The target is a DUF1905 domain-containing protein from Microbacterium.

Target sequence: MQIEFESAVTRWEKRVDDWFFATMPEEISLEIRELPAPQRGFGSLRVRARIGSSLWSTSIFFDGVAFVLPLKKAIRDAQGITEGDVVLVDLDIIDL

Starting nanobody, numbered sequentially along the chain: QVQLQESGGGLVQAGGSLRLSCAASGSVSNIVATGWYRQAPGKLRELVAAITYLGITLYADSVKGRFTISRDNAKNTVYLQMNSLKAEDTAVYYCNARALIDGELEHYWGQGTQVTVSS

Computed backbone of the complex, before any changes:
Amino acid sequence: MQIEFESAVTRWEKRVDDWFFATMPEEISLEIRELPAPQRGFGSLRVRARIGSSLWSTSIFFDGVAFVLPLKKAIRDAQGITEGDVVLVDLDIIDL
Amino acid sequence: QVQLQESGGGLVQAGGSLRLSCAASGSVSNIVATGWYRQAPGKLRELVAAITYLGITLYADSVKGRFTISRDNAKNTVYLQMNSLKAEDTAVYYCNARALIDGELEHYWGQGTQVTVSS
Repeated sequence: MQIEFESAVTRWEKRVDDWFFATMPEEISLEIRELPAPQRGFGSLRVRARIGSSLWSTSIFFDGVAFVLPLKKAIRDAQGITEGDVVLVDLDIIDL
Repeated sequence: QVQLQESGGGLVQAGGSLRLSCAASGSVSNIVATGWYRQAPGKLRELVAAITYLGITLYADSVKGRFTISRDNAKNTVYLQMNSLKAEDTAVYYCNARALIDGELEHYWGQGTQVTVSS
């Protein structure tokens, strides 16, 4: 399944290193959760993600409201991403 | 890494209650969600309940209204209060933690605890 969305990059504060995420729209997230398929564990799906020129494999997970895409430091550095930036995310969801 | 220790399983009469505990140790600050899965003989492991980093709770339809998941952050422990137990709740219950390490989602499992509901 392929999805495209825009998201403002959010930061989750930690004691040492913060996490950064792009949040999938809530409505699309809930539709994915409701698909008539066997339960796929707690809220994670493997994806191939693209932002600009960066393409990588990772997982999205359900945070209780929506699916979130972790933005690892290598991707943020390559794309010049900081908290609050709006990114266009292209996902190929492998587990669907 | 994360280590999980379950406790609280056992034998109980239908209609009874049990409380499961899952104590986490190690890299606990990386945990994004903790939950309970169960597996009955000959069946696939299924999600029972989960609590996310944000404190949001999720339940399987089969346990809604009977089971309550909660968290004590000071003890790094997640609880499953199981009320109005039925024979179909008989299974091995596994604690699972999902941790985000270096931008990658990792899964950790406890050893399992048996819950047996007699009629």

All structures and binding outcomes here are computed, not measured.

Is the starting binder, our current lead, improved by Tyr53Asp and Ile56Thr in CDR2?

Result: It appears not; predicted binding worsens greatly. Tyr53 lies against target Trp12 and Trp19, and Ile56 against target Gly64. The new design cannot be placed reliably, perhaps because smaller, polar side chains give up that packing.

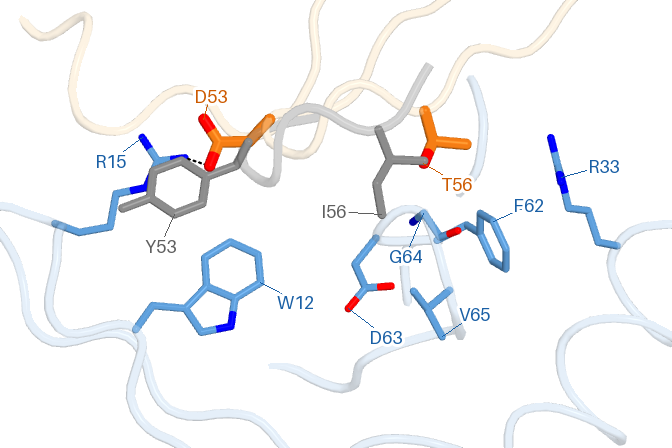
Tyr53Asp and Ile56Thr near target Trp12, Asp63 and Gly64, with old side chains gray, new ones orange and target residues blue. These views use one predicted model apiece and draw its polar contacts as dashes; the description keeps to bonds found in a majority of the models.

Would the CDR3 substitution Leu100Lys make the binder bind less well than the current lead?

Result: Yes, far less well in the prediction. Leu100 nestles among target Trp19, Phe21 and Pro70, whereas lysine yields no dependable binding geometry. This hydrophobic patch probably tolerates a charge poorly.

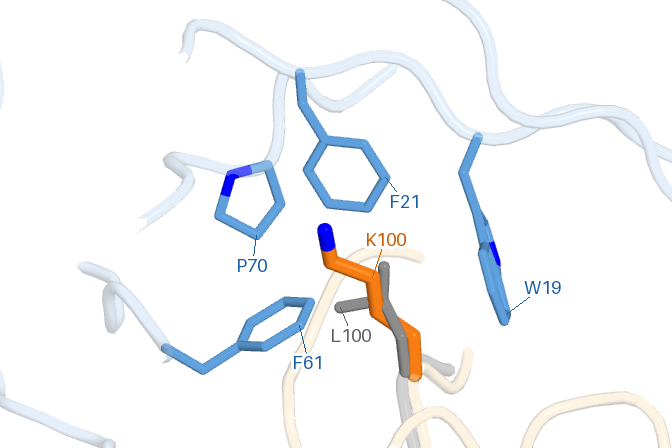
Leu100Lys, overlaid on the earlier design's pose, near target Trp19, Phe21 and Pro70.

Does Leu54Lys in CDR2 make a better or a worse binder?

Result: A better one, as modelled, and it becomes the current lead. Leucine only rests against target Asp63. Lysine keeps that contact, adds a salt bridge to it and reaches target Trp12, so its charge and long chain both seem useful.

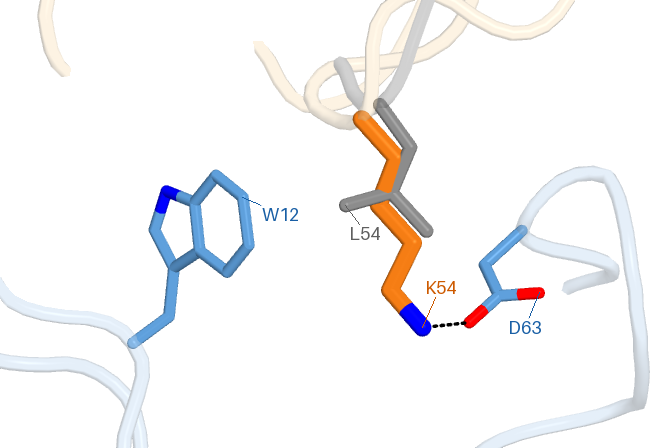
Leu54Lys beside target Trp12 and Asp63.

With Ser29Asp and Thr34Ile in CDR1, does the design bind more tightly than the current lead?

Result: Yes, it is predicted to, and both substitutions carry forward. Position 29 retains its backbone hydrogen bond to target Lys14, position 34 has no lasting target contact either way, and binder Leu58 loses target Phe42. These contacts do not explain the gain.

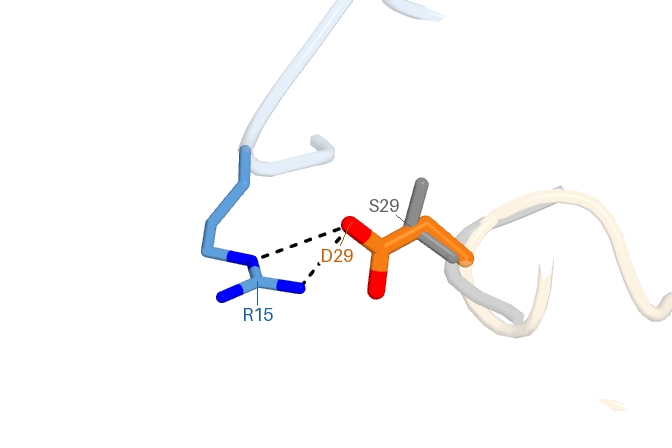
Ser29Asp near target Arg15.

True or false: Asp29Asn in CDR1 would outperform the current lead.

Result: False, it is expected to underperform. The backbone hydrogen bond to target Lys14 disappears, and the neutral asparagine only grazes target Arg15 and Val16.

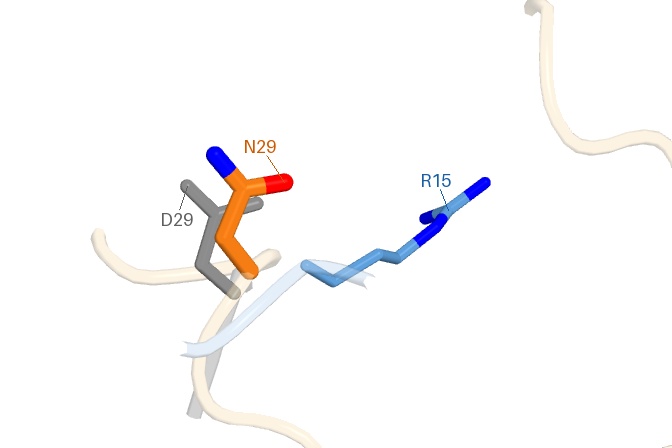
Asp29Asn near target Arg15.

Is the binder improved by Ile34Thr in CDR1 with Tyr53His in CDR2?

Result: It appears not; computed binding worsens sharply, with no trustworthy placement. In the current lead, Tyr53 touches target Trp12, Trp19, Phe21 and Phe61 and hydrogen-bonds to Asp63. Earlier designs tolerate Thr34, so the smaller, more polar histidine is the likelier cause, though it is not tested alone.

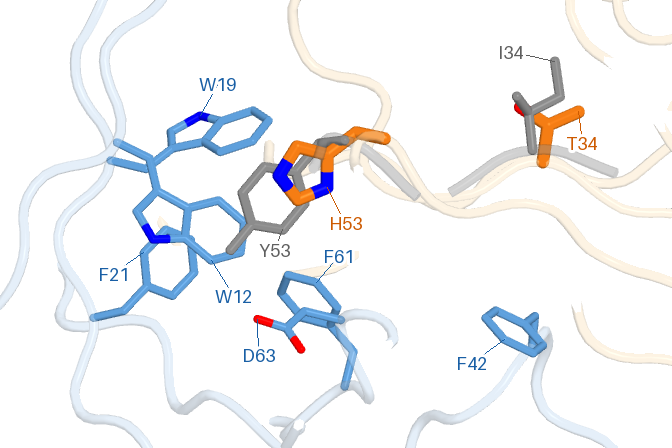
Tyr53His and Ile34Thr with target Trp12, Trp19, Phe42 and Phe61.

Would a design with Leu58Phe in CDR2 and Leu100Val in CDR3 bind less well than the current lead?

Result: Yes, much less well by prediction, and its position on the target is uncertain. Leu58 normally meets target Phe62, and Leu100 meets target Trp19, Phe21 and Pro70. Valine may be too short for its patch, but phenylalanine could also contribute.

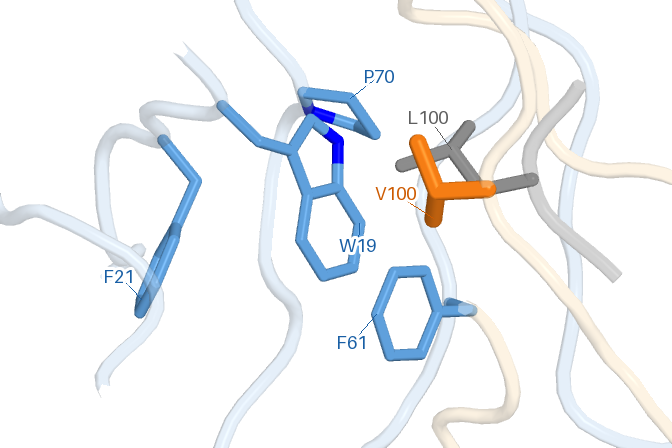
Leu100Val near target Trp19, Phe21 and Pro70.

Do Ile56Tyr in CDR2 and His107Asn in CDR3 make a better or a worse binder?

Result: A much worse one, as modelled. Tyr56 keeps target Gly64 and adds Phe62, while position 107 has no steady partner before or after. Despite some new contacts elsewhere, binder Val32 and Tyr53 lose target Trp19, and binder Tyr37 loses its hydrogen bond to target Phe42's backbone, suggesting an unfavorable shift.

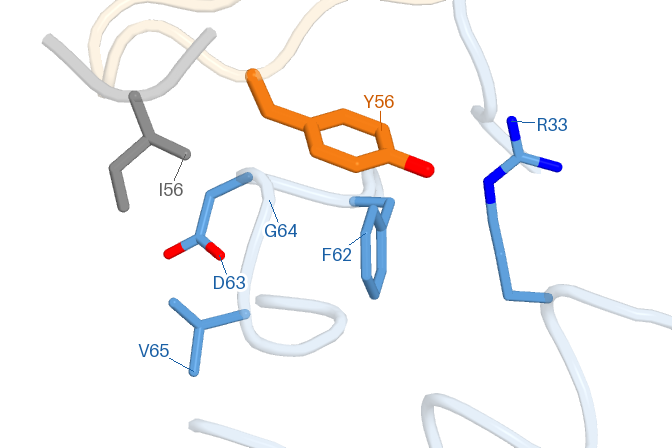
Ile56Tyr near target Phe62 and Gly64.

Does Asp29Thr in CDR1 give tighter binding than the current lead?

Result: No, predicted binding is essentially unchanged, and Asp29 stays. Threonine merely brushes target Lys14 and Trp19. Like asparagine, it loses the backbone hydrogen bond and the charge, so neither loss alone explains asparagine's poorer showing.

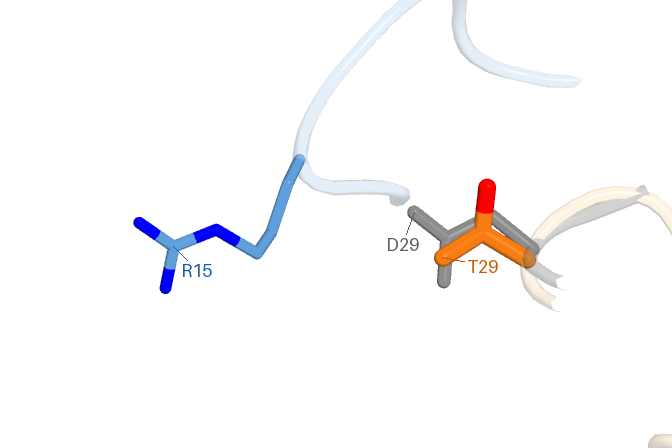
Asp29Thr near target Arg15.

True or false: Gly35Val in CDR1 with Glu104Thr in CDR3 would outperform the current lead.

Result: False, it is expected to fall far behind. Val35 gains contact with target Phe42, as does binder Leu58, but Thr104 forfeits glutamate's salt bridge to target Lys72. Either the lost charge pair or added bulk at position 35 could be responsible.

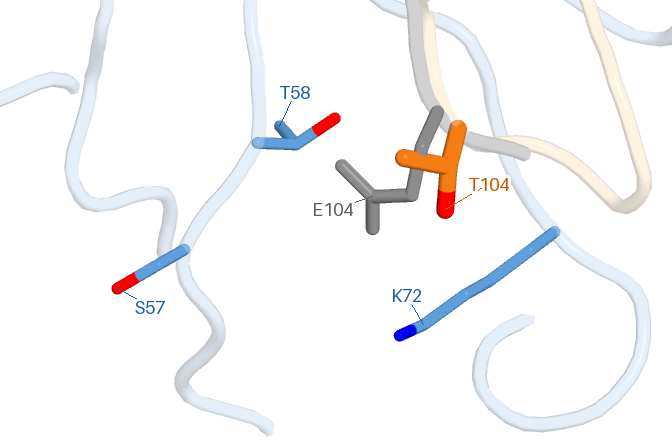
Glu104Thr near target Ser57, Thr58 and Lys72.

Is the binder improved by Arg98Leu in CDR3?

Result: It appears so; predicted binding strengthens, making this the current lead. Arginine's hydrogen bond to target Ser44 gives way to leucine's packing against target Phe42 and Phe61, and binder Asn96 also meets Phe42. These rings seem to prefer a nonpolar neighbor.

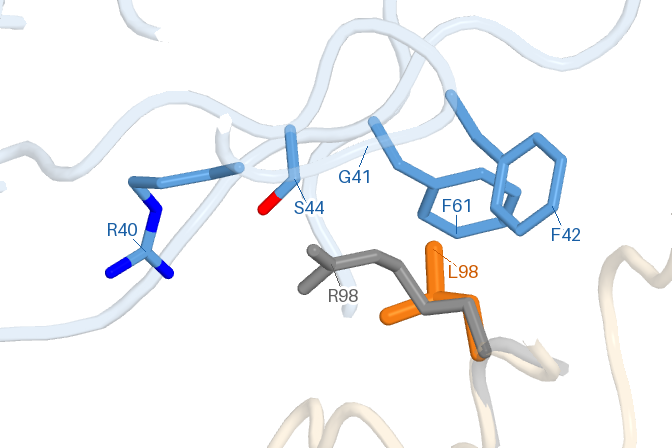
Arg98Leu among target Phe42, Ser44 and Phe61.

Would Lys54Leu in CDR2 with Leu100Thr in CDR3 bind less well than the current lead?

Result: Yes, far less well in the model. Leu54 still touches target Trp12 and Asp63 but cannot form the salt bridge. The smaller, polar Thr100 keeps target Trp19 while losing Phe21 and Pro70. Both losses plausibly matter, and new hydrogen bonds elsewhere do not compensate.

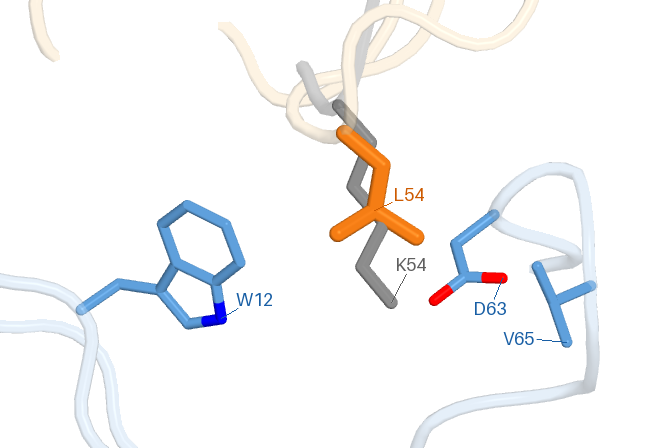
Lys54Leu beside target Trp12 and Asp63.

Does Leu100Tyr in CDR3 make a better or a worse binder?

Result: A worse one, by computation. Tyrosine retains target Trp19 and Pro70 but misses Phe21, and binder Leu47 loses target Phe42. With smaller, larger and charged replacements all in poorer designs, this patch seems to suit leucine's particular shape.

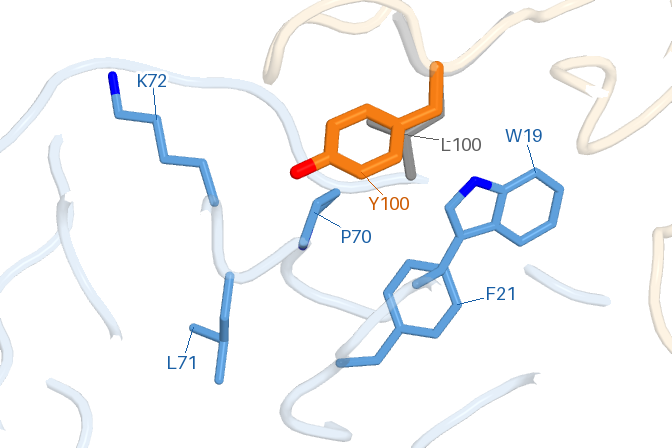
Leu100Tyr near target Trp19, Phe21 and Pro70.

With Ile34Leu in CDR1 and Leu58Phe in CDR2, does the design bind more tightly than the current lead?

Result: No; predicted binding is weaker. Position 34 loses a faint contact with target Phe42, while Phe58 extends beyond target Phe62 to Arg33, Phe42 and Gly64. However, binder Tyr53 loses target Trp19 and Phe21, and binder Lys54 loses target Trp12. The extra packing may come at the expense of CDR2's fit.

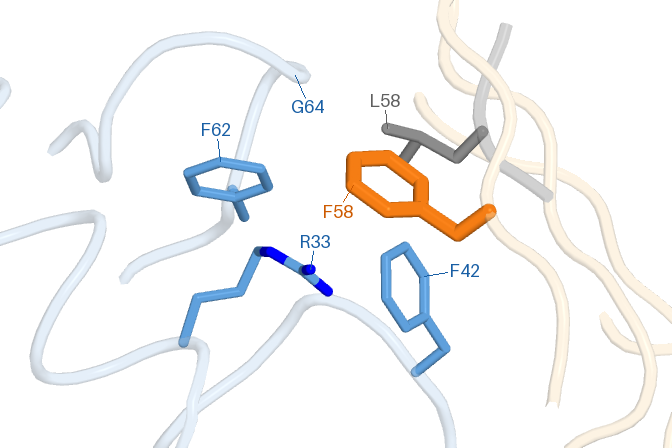
Leu58Phe among target Arg33, Phe42, Phe62 and Gly64.

True or false: Thr52Lys in CDR2 would outperform the current lead.

Result: False, it is expected to do far worse. Lysine still touches target Asp63, but the hydrogen bond moves from that residue's backbone to Phe62's, and no salt bridge forms. Binder Tyr37 and Leu47 lose packing with target Phe42, and binder Tyr53 with target Phe21. The long side chain probably fits poorly here.

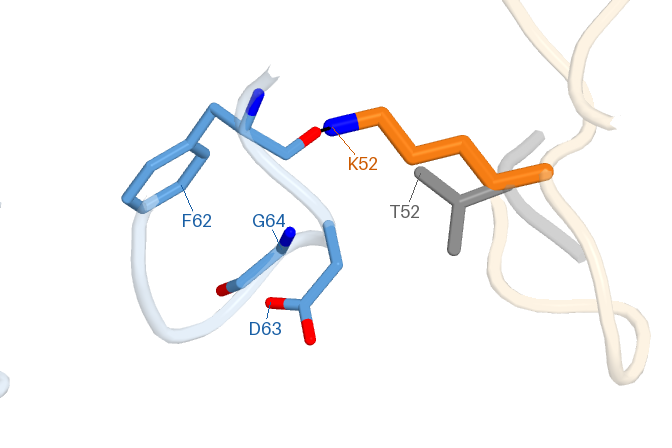
Thr52Lys beside target Phe62, Asp63 and Gly64.

Is the binder improved by Ala33Ile in CDR1 with His107Glu in CDR3?

Result: It appears so; predicted binding improves greatly, and this becomes the current lead. Ile33 keeps target Phe42 and adds Phe61, which binder Leu98 relinquishes. Position 107 still lies against target Arg40, its hydrogen bond moving from that residue's backbone to Gly41's. Binder Tyr37 also engages Arg40, and binder Asn30 hydrogen-bonds to target Lys14. Fuller packing and a negative charge near arginine may both help.

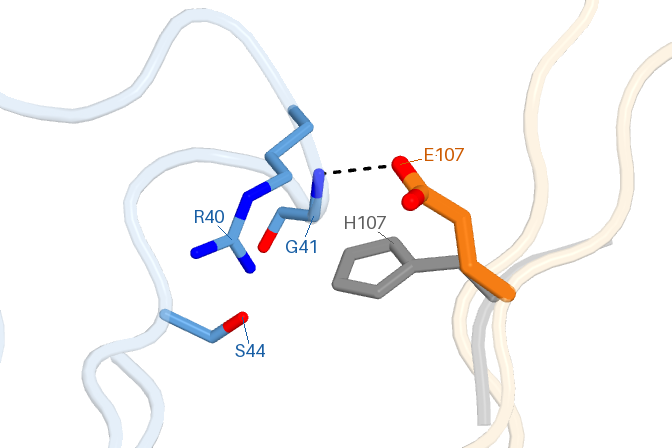
His107Glu beside target Arg40 and Gly41.

Would Ile33Ala in CDR1 with Glu107Asp in CDR3 bind less well than the current lead?

Result: Yes, much less well as computed. Ala33 gives up target Phe61. The shorter Asp107 keeps the hydrogen bond to target Gly41 but loses Arg40, while binder Tyr37 and Leu47 lose contacts with the same loop. Reach seems to matter, though the two substitutions cannot be separated.

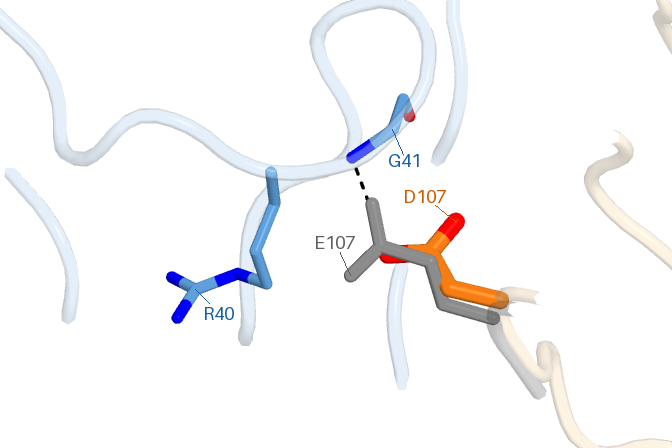
Glu107Asp beside target Arg40 and Gly41.

The best design overall carries Ser29Asp, Ala33Ile, Thr34Ile, Leu54Lys, Arg98Leu and His107Glu, and is predicted to bind far better than the starting nanobody, with a confidently modelled interface.

Final sequence: QVQLQESGGGLVQAGGSLRLSCAASGSVDNIVIIGWYRQAPGKLRELVAAITYKGITLYADSVKGRFTISRDNAKNTVYLQMNSLKAEDTAVYYCNALALIDGELEEYWGQGTQVTVSS

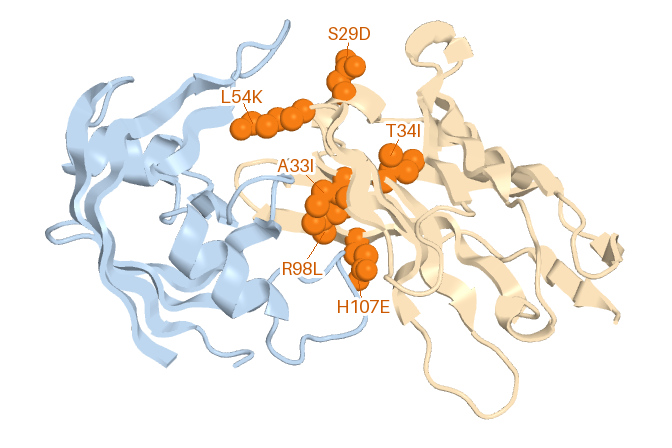
The final complex, with the target pale blue, the binder pale orange and side chains that differ from the start as orange spheres.

The predictions favor well-fitted hydrophobic side chains over the target's aromatic residues. Binder Ile33, Leu98 and framework Tyr37 and Leu47 surround target Phe42. Binder Tyr53 spans target Trp12, Trp19, Phe21 and Phe61, and binder Leu100 fits target Trp19, Phe21 and Pro70.

Around this core, the favored designs pair binder Lys54 with target Asp63 and binder Glu104 with target Lys72, place binder Glu107 beside target Arg40, and keep a compact threonine at binder position 52. Aspartate or threonine serves at position 29.

The predictions discourage lysine at binder positions 52 and 100 and tyrosine at 100. Less certainly, since these are tested only in pairs, they discourage shrinking positions 53 or 100 and putting aromatic rings at 56 or 58, where new contacts come with losses at target Trp19.